User: The target is UPF0235 protein KS4_10120 from Planctomycetota: MTESPHIITQPDDTTLLVRIKVVPNASRTKIVGRLGDRIKIAVAAPPEAGKANKQIIALLAKTLKLPKKQIEIDTGHTQPQKTIRINTLTPATAHDLLKSHLKTK

The starting antibody Fv, with heavy (HC) and light (LC) chains each numbered sequentially, is: VH: QVQLQESGPGLVKPSQTLSLTCTVSAYSISSGRVLNWIRQHPGKGLEWIGYITIDGITSYNPSLKSRVTISRDTSKNQFSLKLSSVTAADTAVYYCARESPDVILLSWGQGTTLTVSS VL: DIQMTQSPSSLSASVGDRVTITCRASQNVYNGLAWYQQKPGKVPKPLIYSASKLQSGVPSRFSGSGSGTDFTLTISSLQPEDVATYFCHQDRLDHDTFGAGTKLELK

The two are predicted to dock like this:
């Protein structure tokens, strides 16, 4: 899968930025796949920003094998289009883990 | 440039709830991303209490988890620690500390002493 | 829960000596290990992050090594201002843990 240079960017040696689109009220929280220049993420929470955001952080922390404190909402706290900041000392590893969840499509 | 200042009662009786506040001052885009509470018993080492993130994610030391709540008030640039059912064993200097993007406790407050005494 | 064991608990050394302090984790923390210095009467300050990376402003005589479970802080040539207690700290798990500290004194 060829990814857009805008979906996942690395502004410095310890940071990834990931563009996502959130679909609330799903049956379970999961990475759905690529949607244009974003990663589509379904969340099992109502659209209240605080609840959905916590589920997104927990999902990405589990997916990336990182502590939840290293995942944060960078922009779009109350919007379905969000940018996620991943703070990691191994950004290439985190990048590869994200890509592996998008490869099947 | 980021300044952290702890404040609290100084003295608390056993069985009461300790309440401490950390006030963050000075402007910084990276300030307050992850705020930690740490304590140091007299003549002893550092003990991590817990953290809260800008997104409200908390994590607590398992040995204290049942008694600890960390919260934030973004309108006041403040973070709080509540520790319930205190005993003499909770006597310590309490610090708040801010994490950098490099996941290091970069900025520390000066600490506030809490004494638990009858 | 994770245990962080520092050795030695204290030591004395002379100016110019090479000093080595160790930290052992009871489970794999990868490179999520930092070192802090606390001088008497002062607040802790960071020295090393990611096991081996020197924090800005820290003298180059300080270095860190190790990964996984065994970590070392080295002072290549001890100076008088290095009298302090040194703490290791892991943050790879959802909760953090400090070692008990190593008190370093001048001989």
């Amino acid at each position: 899968m060829t990814e857009s240079p805008h979906i996942i960017t690395q502004p410095d040696d310890t940071t990834l930025l990931v563009r996502i689109k959130v679909v609330p009220n799903a049956s379970r929280t999961k990475i759905v796949g690529r949607l244009g220049d974003r990663i589509k993420i379904a969340v099992a929470a109502p659209p209240e920003a605080g609840k959905a955001n916590k589920q997104i952080i927990a999902l990405l922390a589990k997916t990336l094998k990182l502590p939840k404190k290293q995942i944060e909402i960078d922009t779009g706290h109350t919007q379905p289009q969000k940018t996620i900041r991943i703070n990691t000392l191994t950004p290439a590893t985190a990048h590869d883990l994200l890509k592996s969840h998008l490869k099947t499509k | 440039q980021v300044q952290l200042q702890e404040s609290g009662p100084g003295l608390v009786k056993p069985s009461q709830t300790l309440s401490l506040t950390c006030t963050v001052s000075a402007y910084s885009i990276s300030s307050g991303r992850v705020l930690n509470w740490i304590r140091q018993h007299p003549g002893k080492g550092l003990e991590w209490i817990g953290y809260i993130t800008i997104d409200g994610i908390t994590s607590y030391n398992p040995s204290l988890k049942s008694r600890v709540t960390i919260s934030r008030d973004t309108s006041k640039n403040q973070f709080s620690l509540k520790l319930s059912s205190v005993t003499a064993a909770d006597t310590a200097v309490y610090y708040c500390a801010r994490e950098s993007p490099d996941v290091i406790l970069l900025s520390w407050g000066q600490g506030t002493t809490l004494t638990v005494s009858s | 829960d994770i245990q962080m064991t520092q050795s030695p608990s204290s030591l004395s050394a002379s100016v110019g000596d090479r000093v080595t302090i160790t930290c052992r984790a009871s489970q794999n923390v990868y490179n999520g290990l930092a070192w802090y210095q606390q001088k008497p009467g002062k607040v802790p300050k960071p020295l090393i992050y990611s096991a081996s990376k020197l924090q800005s402003g820290v003298p180059s005589r300080f270095s860190g090594s190790g990964s996984g479970t065994d970590f070392t802080l080295t002072i290549s040539s001890l100076q008088p201002e290095d009298v302090a207690t040194y703490f290791c700290h892991q943050d790879r798990l959802d909760h953090d843990t400090f070692g008990a500290g190593t008190k370093l004194e001048l001989k």

Advisor: All structures and outcomes here come from computed predictions rather than measurements.

User: LC Leu93, in CDR-L3, grazes target Pro67. Is the mutant with phenylalanine in its place a stronger binder?

Advisor: Yes, it is predicted to be stronger, and it becomes the parent sequence. Phenylalanine also only grazes Pro67, so the contacts leave the gain unexplained.

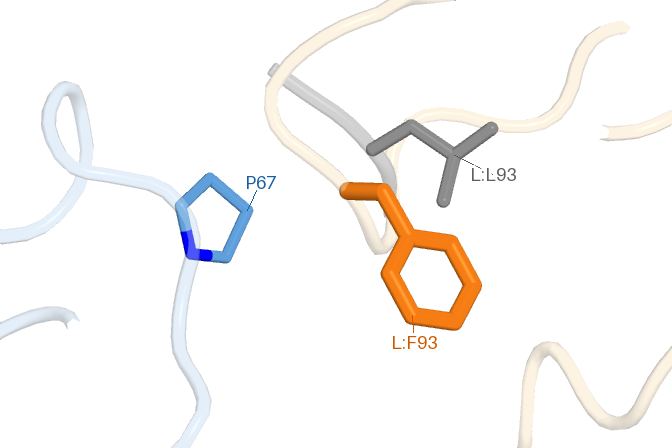
Phenylalanine (orange) in place of LC Leu93 (gray), with target Pro67 (blue). Throughout, dashed lines are the polar contacts of just the one model drawn; only those that persist from model to model count as bonds in the text.

User: LC Asp96, in CDR-L3, forms a salt bridge with target Lys69. Does tyrosine there improve or spoil binding?

Advisor: It spoils predicted binding, so aspartate stays. Tyrosine lies against Lys69 and hydrogen-bonds to it, while HC Asp55 loses its hydrogen bond to the backbone of target Ile73. New contacts with target Lys65 and Lys68 apparently cannot make up for the missing charge pair.

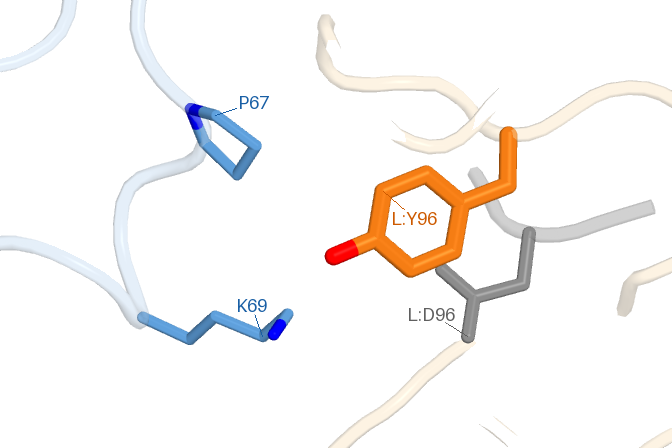
Tyrosine in place of LC Asp96, with target Pro67 and Lys69.

User: HC Asp102, in CDR-H3, makes no lasting contact. Might a mutant with arginine there bind more poorly?

Advisor: No, it is expected to bind far better, and arginine is carried forward. It only brushes target Thr14 and Leu89, but LC Asp91 gains a salt bridge with target Lys69. The benefit may be indirect, through the loop's altered charge or shape.

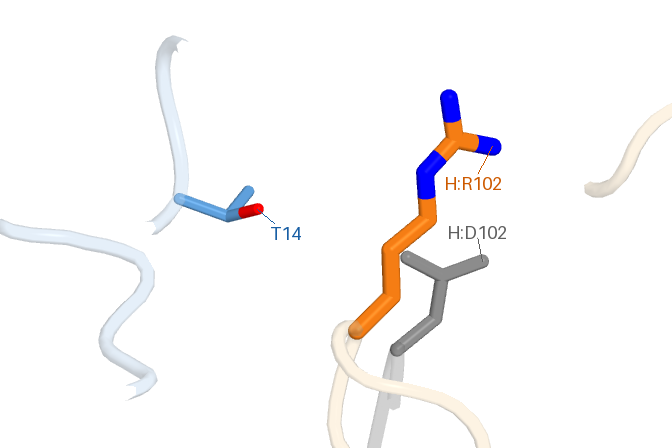
Arginine in place of HC Asp102, with target Thr14.

User: How would binding shift with leucine back in place of LC Phe93, which lightly touches target Pro67?

Advisor: Predicted binding hardly shifts, and the parent sequence keeps phenylalanine. Leucine makes the same faint contact, though LC Asp91 sits less snugly against target Lys69. Either hydrophobic side chain seems adequate in this background.

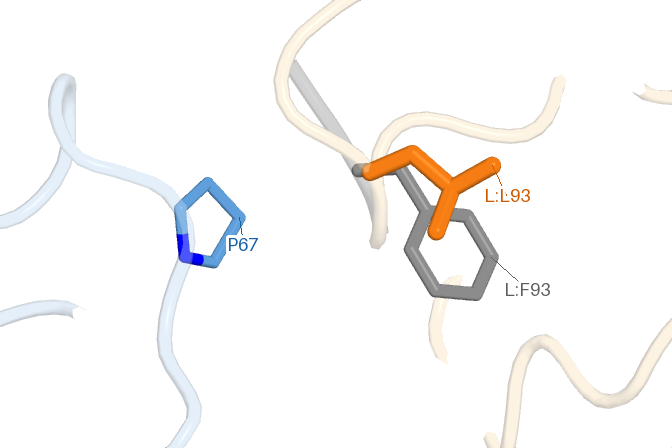
Leucine in place of LC Phe93, with target Pro67.

User: Weaker or stronger: lysine in place of HC Gly32, a CDR-H1 residue with no stable contact?

Advisor: Stronger, by prediction, and lysine joins the parent sequence. It makes no stable contact either, but HC Arg102 now rests against target Leu89 as LC Ser50 lets go of it. A small adjustment of the pose may be responsible.

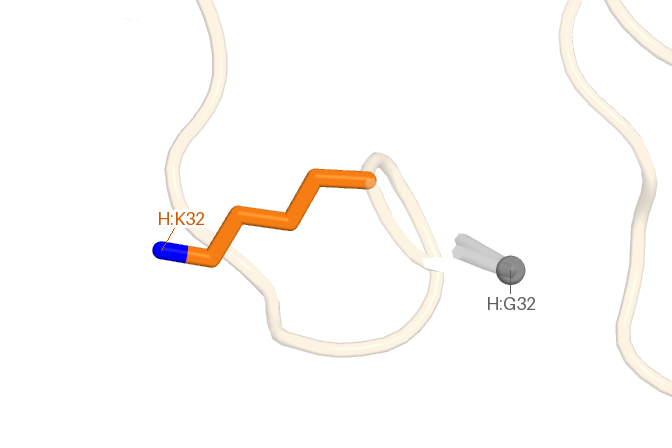
Lysine in place of HC Gly32, with the old binder laid onto the new pose and no target residue near enough to draw.

User: LC Asp91, in CDR-L3, lies against target Lys69 and pairs with its charge. Is the histidine mutant a stronger binder than the parent sequence?

Advisor: No, it is computed to be equivalent, so aspartate remains. Histidine merely skims target Pro67, Lys69, Gln70 and Leu89, and LC Ser50 replaces HC Arg102 and LC Tyr49 against Leu89. This salt bridge looks dispensable, perhaps because Lys69 has other acidic partners.

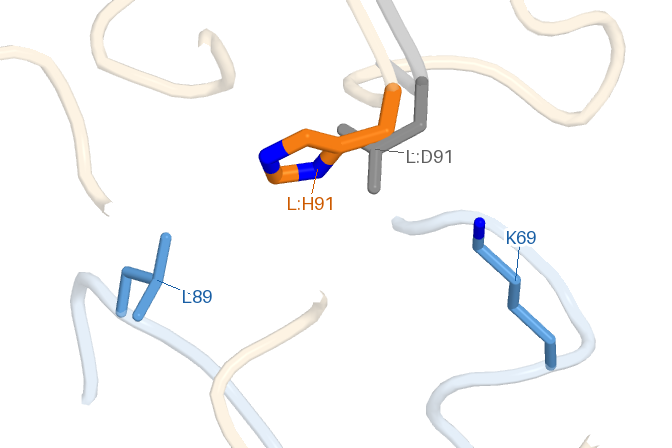
Histidine in place of LC Asp91, with target Lys69 and Leu89.

User: HC Asp55, in CDR-H2, nestles against target Ile57, Glu72 and Ile73, hydrogen-bonding to the Ile73 backbone. Does glutamine there improve or spoil binding?

Advisor: It spoils modelled binding badly and is dropped. Glutamine still contacts both isoleucines, keeps the backbone bond and adds a hydrogen bond to target His77, losing only Glu72. That hardly explains so large a fall, though aspartate's short reach or charge may matter beside this strand.

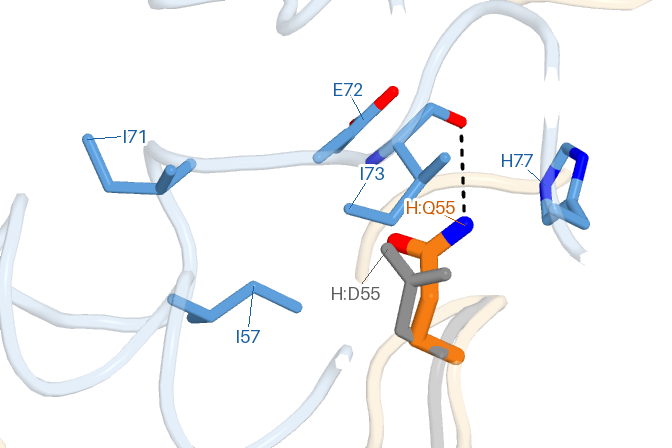
Glutamine in place of HC Asp55, with target Ile57, Glu72, Ile73 and His77.

User: Might phenylalanine in place of HC Asp55, beside those same target isoleucines, give poorer binding?

Advisor: Yes, far poorer binding is expected, so aspartate stays. The mutant cannot be placed reliably on the target, leaving its contacts unknown. A bulky ring unable to hydrogen-bond to the backbone plausibly fits poorly here.

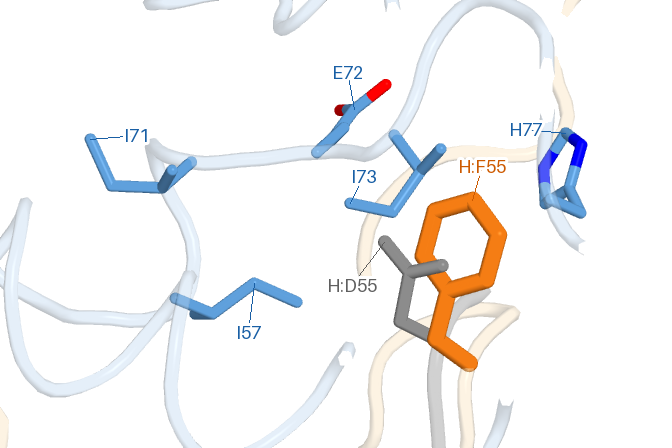
Phenylalanine in place of HC Asp55, with target Ile57, Glu72, Ile73 and His77.

User: How would binding shift with glutamine in place of LC Asp91, a salt-bridge partner of target Lys69?

Advisor: It is predicted not to shift, and the parent sequence stands. Glutamine only brushes target Pro67, Lys69 and Gln70, while LC Ser50 gains contact with target Leu89. Like histidine, it suggests that this position needs no negative charge.

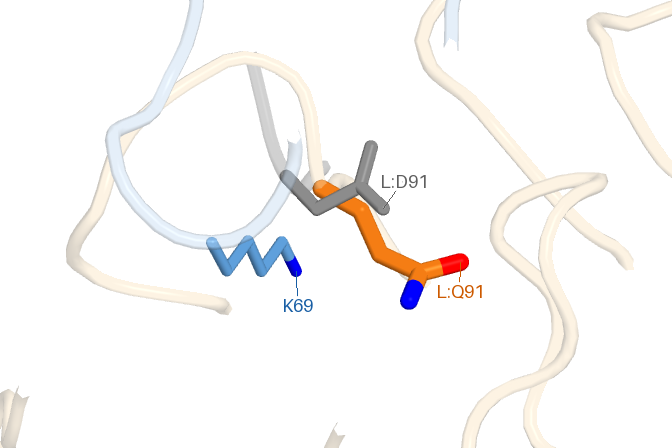
Glutamine in place of LC Asp91, with target Lys69.

User: HC Arg33, in CDR-H1, forms a salt bridge with target Glu72 and lies against the like-charged target Arg85. Weaker or stronger with methionine?

Advisor: Much weaker in the prediction, so arginine is retained. Methionine finds no steady partner, and HC Lys32 now sits against Arg85. Methionine offers length without charge, so losing the pairing with Glu72 is the likely cost.

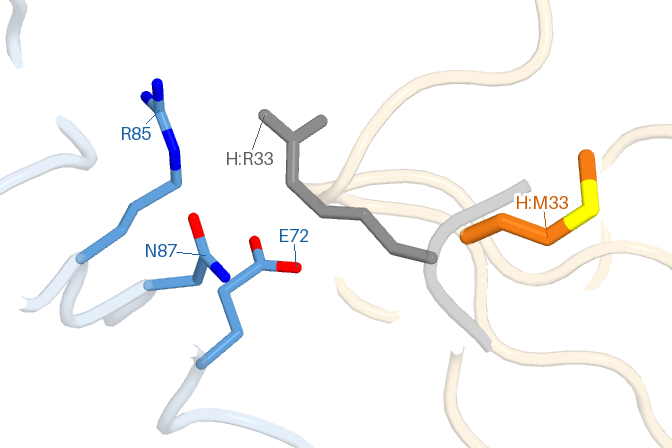
Methionine in place of HC Arg33, with target Glu72, Arg85 and Asn87.

User: Does tryptophan in place of LC Asp96, which pairs with target Lys69, make a stronger binder?

Advisor: No, the mutant is predicted to be far weaker and is set aside. Its pose is too uncertain to read contacts from. As with tyrosine, a large neutral ring is probably a poor substitute for a carboxylate facing lysine.

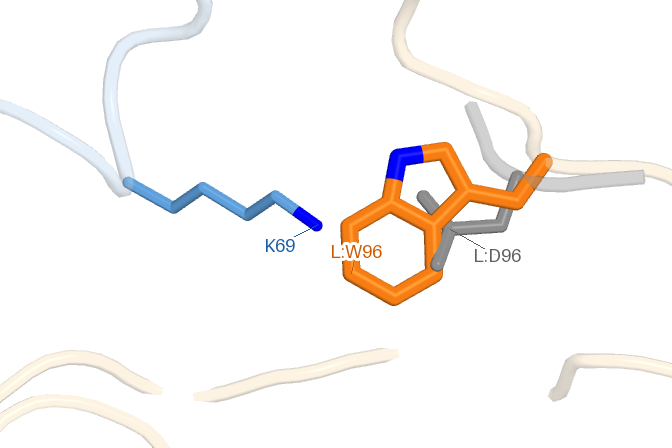
Tryptophan in place of LC Asp96, laid onto the earlier design's pose, with target Lys69.

User: Does histidine in place of HC Arg33, the partner of target Glu72, improve or spoil binding?

Advisor: It spoils computed binding, and arginine stays. Histidine holds no lasting contact, HC Asp55 parts from Glu72, and HC Val103 parts from target Gln70. Being shorter and mostly uncharged, histidine presumably cannot replace the salt bridge.

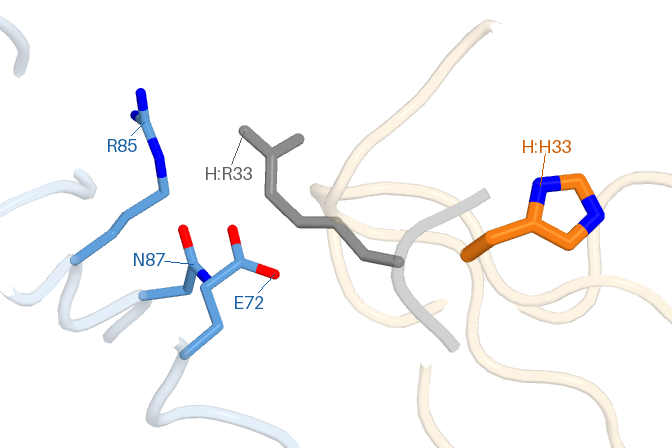
Histidine in place of HC Arg33, with target Glu72, Arg85 and Asn87.

User: Might glutamate in place of LC Asp96, with its salt bridge to target Lys69, give poorer binding?

Advisor: No, better binding is expected, and this mutant becomes the parent sequence. Glutamate keeps the salt bridge, and HC Tyr51 gains a hydrogen bond to the Lys69 backbone. It supplies the charge that both aromatic residues lack, and its extra methylene may let the lysine settle more comfortably.

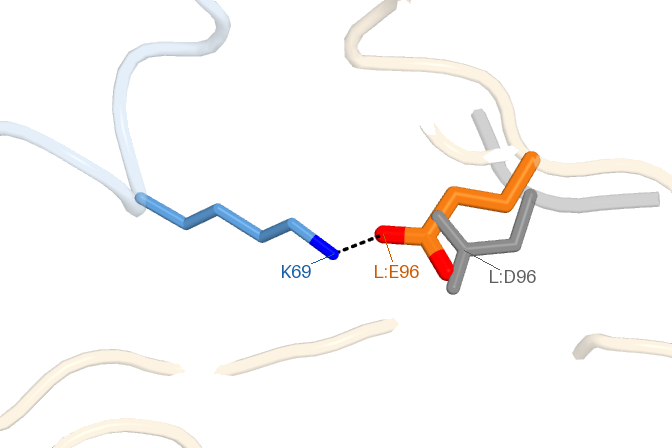
Glutamate in place of LC Asp96, with target Lys69.

User: HC Tyr51, in CDR-H2, flanks target Lys69 and bonds to its backbone. How would binding shift with aspartate there?

Advisor: It is predicted to weaken sharply, so tyrosine remains. Aspartate forms a salt bridge with Lys69, but the packing and backbone bond disappear, and HC Arg33 loses its bridge to target Glu72. Another acid seems worth less here than the ring and its hydroxyl.

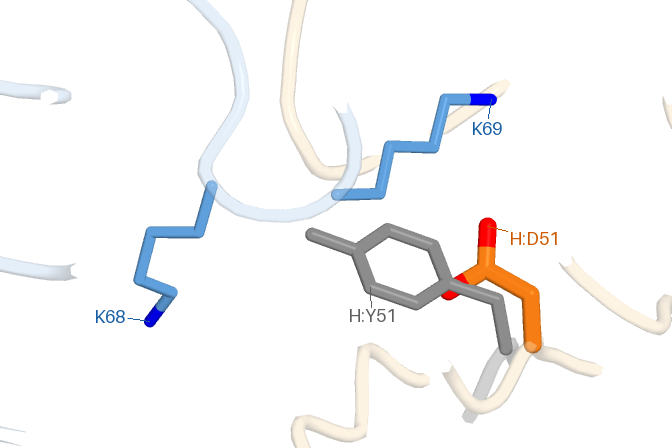
Aspartate in place of HC Tyr51, with target Lys68 and Lys69.

User: LC Arg92, in CDR-L3, hydrogen-bonds to the backbone of target Lys65. Weaker or stronger with histidine?

Advisor: Neither, as modelled, and the parent sequence is unchanged. Histidine loses the bond and only grazes target Lys65 and Pro67, while HC Asp55 comes near the like-charged target Glu72. The bond to this target loop appears to contribute little.

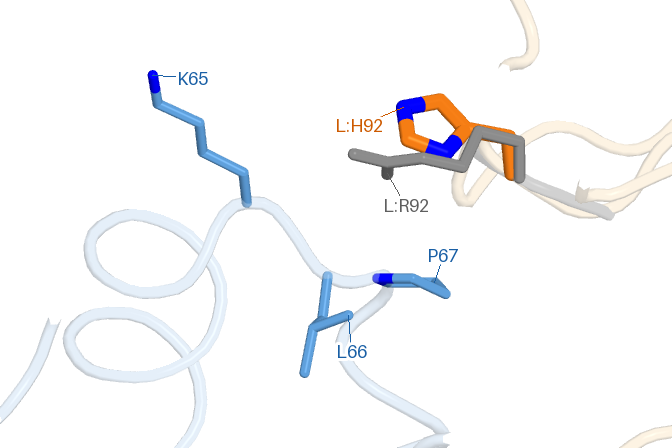
Histidine in place of LC Arg92, with target Lys65, Leu66 and Pro67.

User: Does alanine in place of HC Asp55, which bonds to the backbone of target Ile73, make a stronger binder?

Advisor: No, predicted binding is far weaker, and aspartate is kept. Alanine loses the bond and scarcely reaches target Lys54 and Ile57, although LC Ser50 and LC Arg92 gain packing elsewhere. With small, polar and aromatic replacements all faring badly, the site probably needs aspartate's combination of size and charge.

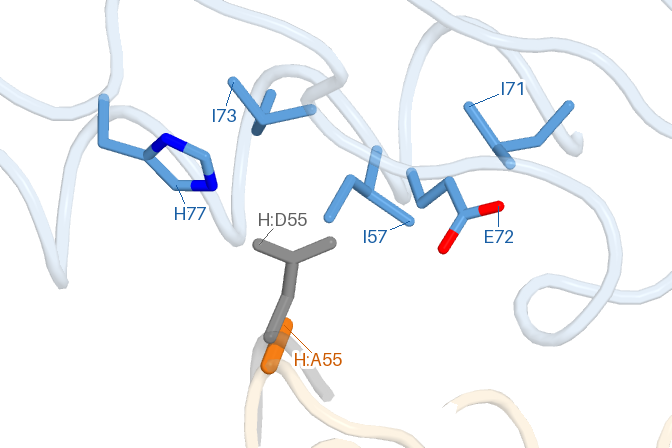
Alanine in place of HC Asp55, with target Ile57, Glu72, Ile73 and His77.

User: LC Asp94, in CDR-L3, rests against target Pro67 and Lys68, hydrogen-bonding to the Lys68 backbone. Does leucine there improve or spoil binding?

Advisor: It greatly spoils predicted binding and is not kept. Leucine makes no stable contact, and HC Tyr51 loses its bond to target Lys69. Aspartate probably caps an exposed backbone amide at the start of the target's short helix, which a hydrocarbon side chain cannot do.

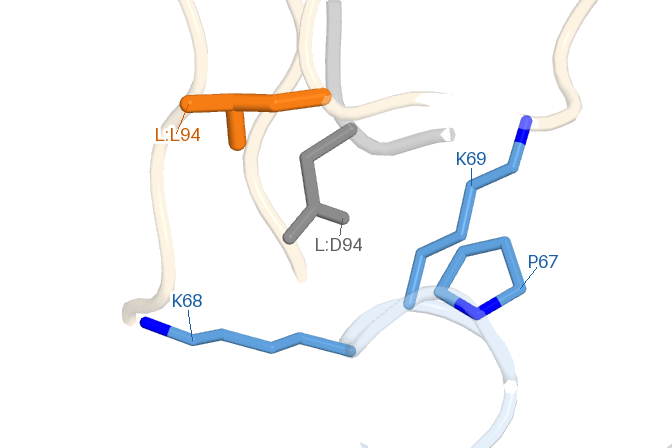
Leucine in place of LC Asp94, with target Pro67, Lys68 and Lys69.

User: LC Phe93 still just grazes target Pro67. Might the current parent sequence bind more poorly with leucine there?

Advisor: Yes, poorer binding is expected, so phenylalanine stays. Leucine grazes Pro67 too, but HC Tyr51 loses its bond to target Lys69 and HC Val103 leaves target Gln70, while HC Arg102 gains a salt bridge with target Asp13. The same mutation is neutral before HC Lys32 and LC Glu96 arrive, so its effect seems to depend on the background.

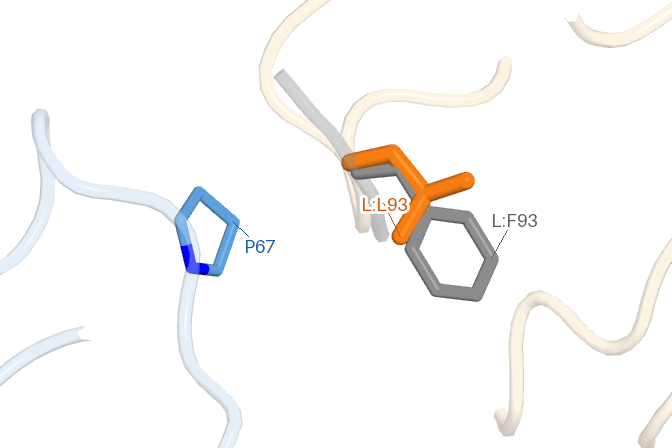
Leucine in place of LC Phe93, with target Pro67.

User: Which design is best overall, and what does this target want from a binder?

Advisor: The best has lysine in place of HC Gly32, arginine in place of HC Asp102, phenylalanine in place of LC Leu93 and glutamate in place of LC Asp96. It has a confidently modelled interface and is predicted to bind far better than the start: VH: QVQLQESGPGLVKPSQTLSLTCTVSAYSISSKRVLNWIRQHPGKGLEWIGYITIDGITSYNPSLKSRVTISRDTSKNQFSLKLSSVTAADTAVYYCARESPRVILLSWGQGTTLTVSS VL: DIQMTQSPSSLSASVGDRVTITCRASQNVYNGLAWYQQKPGKVPKPLIYSASKLQSGVPSRFSGSGSGTDFTLTISSLQPEDVATYFCHQDRFDHETFGAGTKLELK

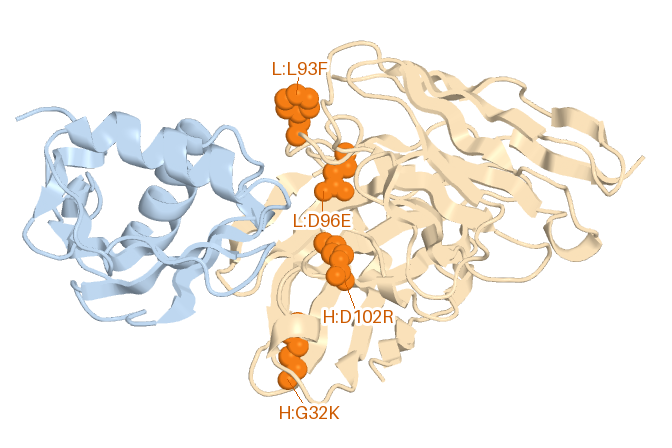
The final complex, with the target pale blue, the binder pale orange and the side chains that differ from the start as orange spheres.

The predictions favor surrounding target Lys69 with an acid at LC 96, preferably glutamate, and tyrosine at HC 51. HC Val34, Thr53 and Glu99 also contact that lysine but are untested. Aspartates are favored at HC 55 and LC 94, bonding to the backbones of target Ile73 and Lys68 respectively, as is arginine at HC 33 opposite target Glu72.

Around this core, HC Arg102, HC Lys32 and LC Phe93 help, perhaps indirectly, while LC 91 and LC 92 tolerate the polar replacements tried. The predictions argue against aromatic rings at LC 96, an acid at HC 51, losing the charge at HC 33, and giving up either backbone-binding aspartate.